Reading an antibody interface, one mutant at a time

How does an antibody grip a surface where greasy side chains lie beside acids, hydroxyls and exposed backbone? Covering hydrophobic groups is generally favorable, but polar groups that lose their water need new partners. That is the problem posed by this site on phosphoenolpyruvate--glycerone phosphotransferase from the Terrabacteria group, whose sequence here may be a single domain. All structures and outcomes below are computed predictions, and none has been confirmed by experiment.

Target sequence: MVGLVIVSHSEKIAEGVRDLAKQIAGEAVRIEAAGGVADHKIGTDALRIEHAIRLADTGDGAVVLLDLGSAVLSTETALEFLDDARRGRVLIADAPLVEGTMTAAICASTGASLKEVVSAAKEACNANKL

Starting antibody Fv: VH: QVQLVQSGAEVKKPGASVKVSCKASGYDFLLYYMVWVRQAPGQGLEWMGDLQPVSGRAFYSENFKGRVTMTRDTSTSTVYMELSSLRSEDTAVYYCARLDVSFDTLDHWGQGTLVTVSS VL: DIQMTQSPSSLSASVGDRVTITCQASQDILFNLSWYQQKPGKAPKLLIYYANILEDGVPSRFSGSGSGQDYTLTISSLQPEDFATYYCLQFSVRSQTFGQGTKLEIK

Numbering runs sequentially along each chain. Antibody residues are marked heavy or light, and all others belong to the target. The site combines helical residues, including S70, L73, S74, E76, T77, E80 and F81, with loop residues such as H9, V37, I42, G43, T44 and L68. Each mutant is made from the best design so far, called the reference, and compared with it. The starting Fv is the first reference.

The first mutant changes D to T at heavy position 104 in CDR-H3, where the aspartate hydrogen bonds to H9 and S70. What is this substitution predicted to do to binding?

Result: Nothing notable, so the reference stays. The threonine only grazes S70 and L73, and heavy V101 and heavy S102 lose backbone hydrogen bonds to the target. Meanwhile heavy L31, V54 and S55 gain packing against the target's L47, F81 and E80, respectively, which may offset those losses.

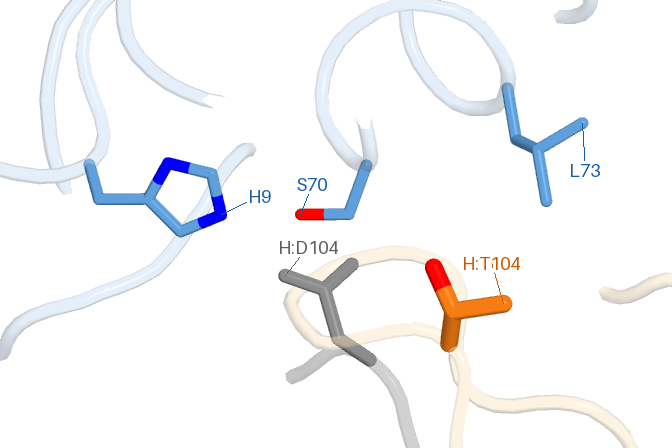
D to T at heavy position 104 near H9, S70 and L73, with the old side chain gray, the new one orange and target residues blue. These views use one predicted model apiece and draw its polar contacts as dashes; some don't hold up in repeat predictions, and the text doesn't count them.

This mutant combines L to F at heavy position 31 in CDR-H1 with D to Y at heavy position 104. The leucine rests on F81, and the aspartate bonds to H9 and S70. Should you prioritize this pair when choosing binders to make?

Result: No, predicted binding falls, and the pair is dropped. Heavy F31 reaches both L47 and F81, while heavy Y104 lies against L73 without the aspartate's hydrogen bonds. Light Y50 also loses contact with I42. Since threonine is tolerated at heavy 104, the bulk of tyrosine may be the trouble, but either substitution could be responsible.

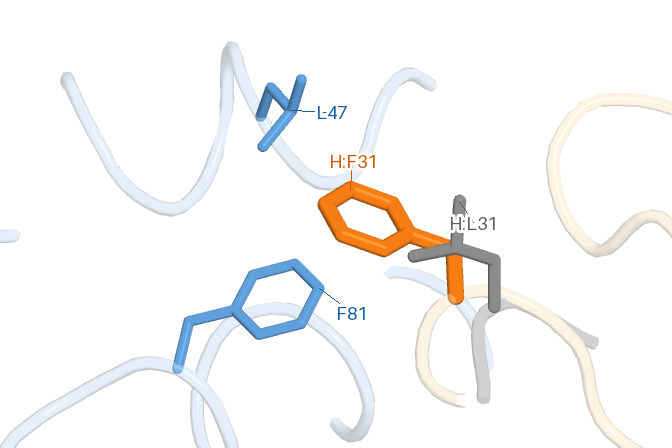
L to F at heavy position 31, shown with L47 and F81.

Now take R to L at heavy position 57 in CDR-H2, where the arginine forms a salt bridge with E80. Which way does predicted affinity move?

Result: It stays about where it was, and the arginine is retained. The leucine finds no stable contact, while heavy S55 settles against E80. The salt bridge seems dispensable, perhaps because water competes well for both charges.

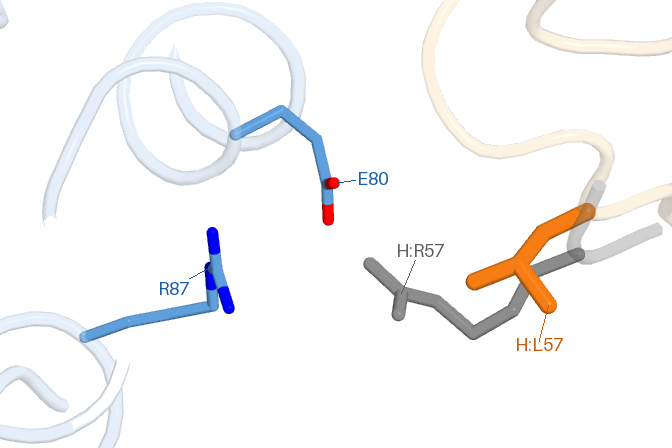
R to L at heavy position 57, shown with E80 and R87.

Consider Y to W at light position 50 in CDR-L2. The tyrosine hydrogen bonds to H9 and lies against H9, I42 and G43. Is this mutant predicted to strengthen or weaken binding?

Result: It is predicted to strengthen binding and becomes the reference. Tryptophan covers the same residues without the hydrogen bond, and heavy Q52 gains contact with E80. The broader ring probably fits this loop surface well enough to outweigh the lost hydroxyl.

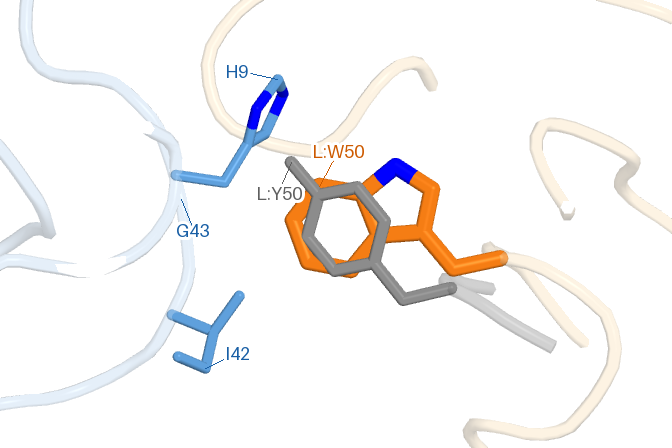
Y to W at light position 50, shown with H9, I42 and G43.

Another mutant pairs L to K at heavy position 30 in CDR-H1 with V to I at heavy position 101 in CDR-H3. The leucine only brushes F81. The valine sits against L73 and S74, and its backbone hydrogen bonds to T44 and S74. Does this count as a predicted gain of binding?

Result: No, the prediction is neutral, and neither substitution is kept. The lysine skims T77 and F81. The isoleucine preserves the valine's contacts and extends to T77, so the extra carbon appears to fit without an evident benefit.

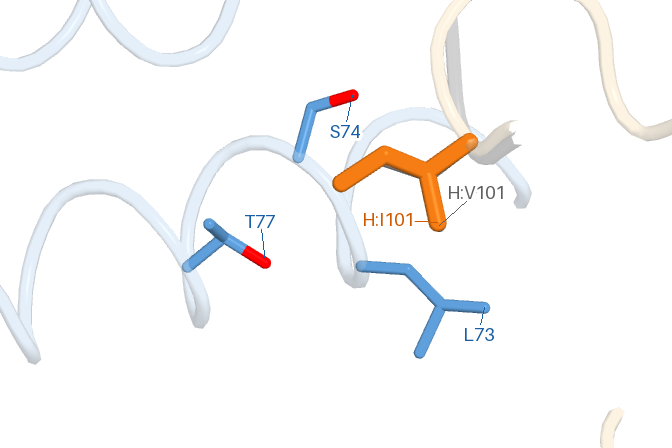
V to I at heavy position 101, shown with L73, S74 and T77.

Next comes S to H at heavy position 102 in CDR-H3. The serine hydrogen bonds to the backbone of T44 through both its own backbone and its hydroxyl. What does this do to modelled binding?

Result: It weakens it, so the serine stays. Histidine keeps the backbone pairing and contacts V37 and D45, while heavy L99 reaches L73 and heavy D104 bonds to H9. The side-chain bond to T44 is gone, however. A small hydroxyl probably suits this stretch of backbone better than a ring does.

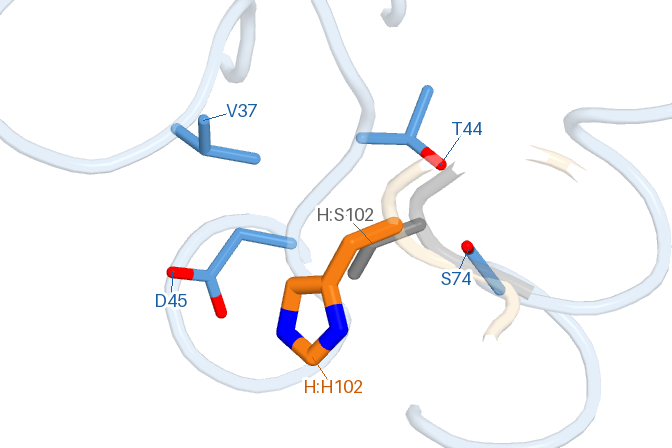
S to H at heavy position 102, shown with V37, T44, D45 and S74.

Turn to L to I at light position 30 in CDR-L1, where the leucine leans on L68. Do the predictions give you a reason to prioritize it?

Result: No particular reason, as predicted binding is essentially unchanged and the reference stands. Isoleucine makes only glancing contact with L68, which suggests that this packing contributes little.

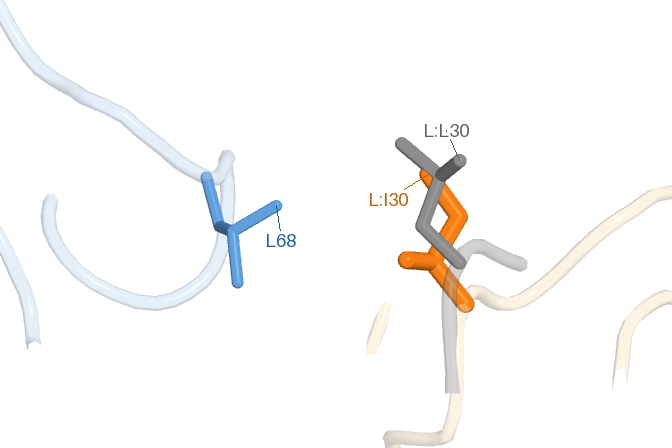
L to I at light position 30, shown with L68.

This mutant brings together V to I at heavy position 101 and L to I at light position 30. The valine contacts T44, L73 and S74, and the leucine contacts L68. In which direction does computed affinity go?

Result: Nowhere to speak of, and the pair is set aside. Heavy I101 again adds T77, light I30 loosens its hold on L68, and heavy L31 picks up L47. These modest shifts in packing apparently add up to little.

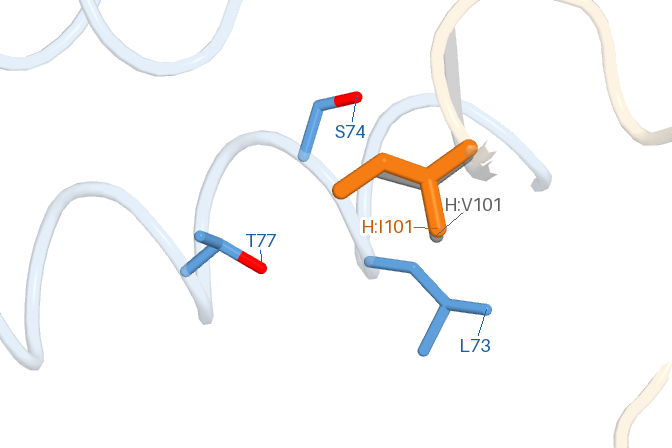
V to I at heavy position 101 in this paired mutant, shown with L73, S74 and T77.

Now combine L to K at heavy position 30 with P to T at heavy position 53 in CDR-H2. The leucine just brushes F81, and the proline has no lasting target contact. Is binding predicted to strengthen or weaken?

Result: It is predicted to strengthen, and both substitutions enter the reference. The lysine skims T77 and F81, and the threonine stays clear of the target. Neighboring heavy Q52 trades its packing on E80 for a hydrogen bond to the backbone of E76. Removing proline may let the loop settle differently, but neither substitution is tested alone, so the credit belongs to the pair.

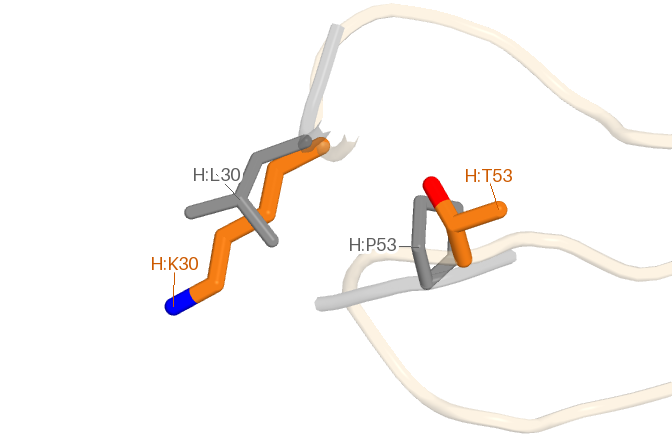
L to K at heavy position 30 and P to T at heavy position 53, with no target residue close enough to draw.

Take V to I at heavy position 101 together with R to M at light position 94 in CDR-L3. In the current reference, the valine touches L73 and S74 and bonds through its backbone to T44. The arginine forms a salt bridge with E76. Should this be considered a predicted gain of binding?

Result: Yes, it is predicted to gain binding and becomes the reference. The isoleucine adds T77, while the methionine has no stable contact. Heavy L31 reaches L47, and light V93 reaches V72. Besides the salt bridge, the hydrogen bonds from heavy Y33 to E76 and from light N32 to S70 disappear, as does the contact of light W50 with G43. Better hydrophobic packing may outweigh these losses. The isoleucine's neutral showing in earlier pairs hints that the methionine matters, but their roles are not separated.

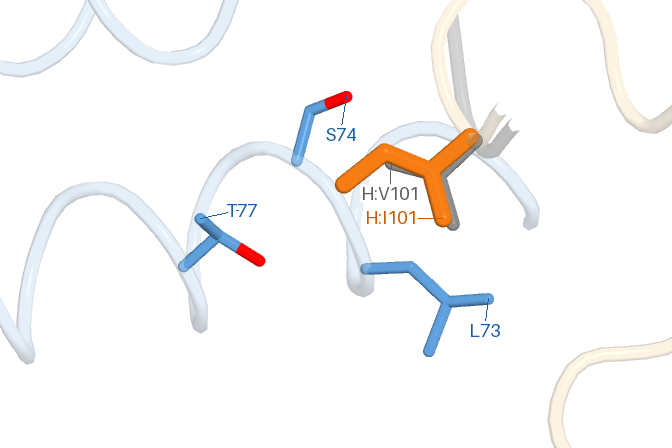
V to I at heavy position 101, from the mutant also altered at light position 94, shown with L73, S74 and T77.

Another mutant changes K to H at heavy position 30 and D to L at heavy position 104. In the reference, the lysine rests on F81 and the aspartate hydrogen bonds to S70. What happens to predicted binding?

Result: It weakens, and both substitutions are discarded. Histidine still contacts F81, while leucine presses against S70 with no way to hydrogen bond. Heavy I101 switches its backbone bond from T44 to S74. Heavy V54 and light M94 gain packing, but light F91 loses S70 and light V93 loses V72. The outcome fits a preference for a small polar residue at heavy 104, although the histidine may contribute.

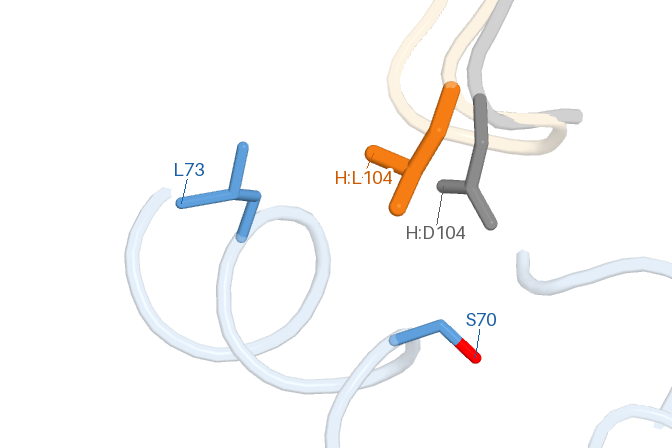
D to L at heavy position 104, shown with S70 and L73.

Consider S to G at heavy position 102 with V to G at light position 93 in CDR-L3. The serine bonds to the backbone of T44, and the valine sits against V72. Should you prioritize this mutant?

Result: No, predicted binding falls sharply, and the reference stands. Heavy G102 keeps only the backbone pairing with T44. Light G93 hardly reaches G69 and L73, though light M94 now contacts L73. As with histidine at heavy 102, the hydroxyl's bond is missing. Lost packing on V72 and floppier loops may add to the cost, which cannot be divided between the substitutions.

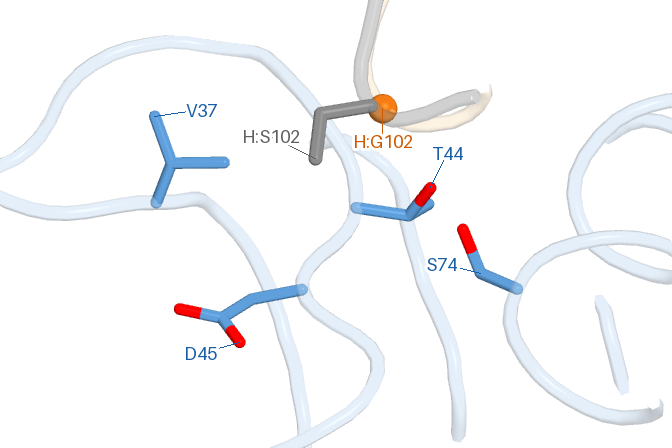
S to G at heavy position 102, shown with V37, T44, D45 and S74.

This mutant has D to T at heavy position 28 in CDR-H1 and D to N at heavy position 100 in CDR-H3. Neither aspartate makes a lasting target contact. Which way does predicted affinity move?

Result: It holds about steady, so neither is carried forward. The new residues also stay off the target, while heavy V54 gains contact with F81. Removing these negative charges seems to matter little, even near an acidic helix.

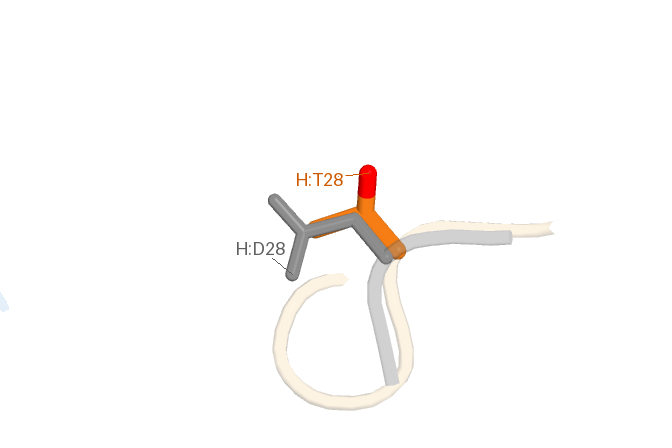
D to T at heavy position 28, with no target residue close enough to draw.

Now pair S to E at heavy position 55 in CDR-H2 with F to P at heavy position 103 in CDR-H3. The serine lies against E80, and the phenylalanine against V37. Is this predicted to strengthen or weaken binding?

Result: It is predicted to weaken binding greatly, and the pair is dropped. The complex cannot be modelled reliably, so no contacts are available to explain the loss. Glutamate might repel E80, and proline might distort CDR-H3 while removing the ring that covers V37.

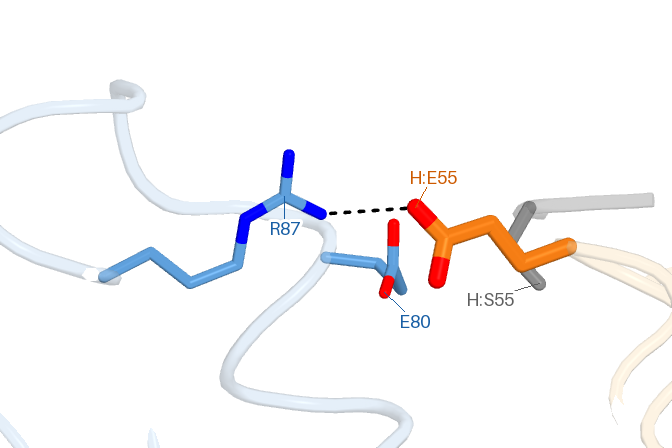
S to E at heavy position 55, shown with E80 and R87.

The best design overall is the reference carrying Y to W at light 50, R to M at light 94, L to K at heavy 30, P to T at heavy 53 and V to I at heavy 101. It is predicted to bind far better than the starting Fv, with a confidently modelled interface.

Final sequence: VH: QVQLVQSGAEVKKPGASVKVSCKASGYDFKLYYMVWVRQAPGQGLEWMGDLQTVSGRAFYSENFKGRVTMTRDTSTSTVYMELSSLRSEDTAVYYCARLDISFDTLDHWGQGTLVTVSS VL: DIQMTQSPSSLSASVGDRVTITCQASQDILFNLSWYQQKPGKAPKLLIYWANILEDGVPSRFSGSGSGQDYTLTISSLQPEDFATYYCLQFSVMSQTFGQGTKLEIK

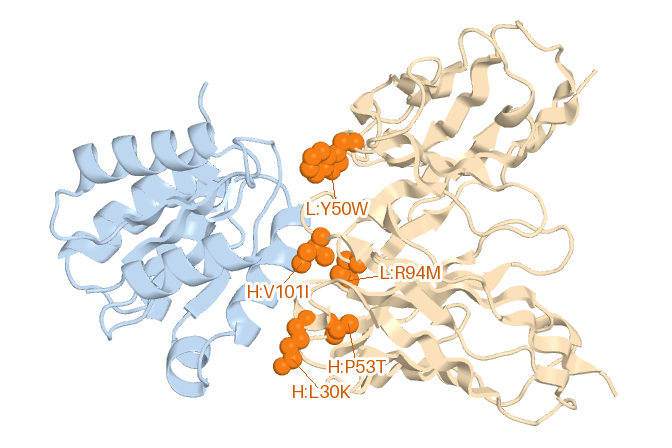
The whole final complex, with the target pale blue, the antibody pale orange and side chains that differ from the start as orange spheres.

What does this target want from a binder? The predictions favor a broad aromatic at light 50 over H9 and I42, and a small hydroxyl at heavy 102 facing the backbone of T44. Around these, the best design uses hydrophobic packing: heavy I101, heavy Y33 and light F91 on L73, heavy L31 on L47 and F81, heavy F103 on V37, light F31 on L68, and light V93 on V72. Heavy 104 appears to suit a small polar side chain beside S70. The salt bridges to E76 and E80 look optional, and the substitutions at heavy 30, 53 and 101 and light 94 are supported only as the pairs tested.

The predictions argue against histidine at heavy 102. With less certainty, because these changes come in pairs, they also discourage bulky residues at heavy 104, glycines at heavy 102 and light 93, and an acid at heavy 55 combined with proline at heavy 103.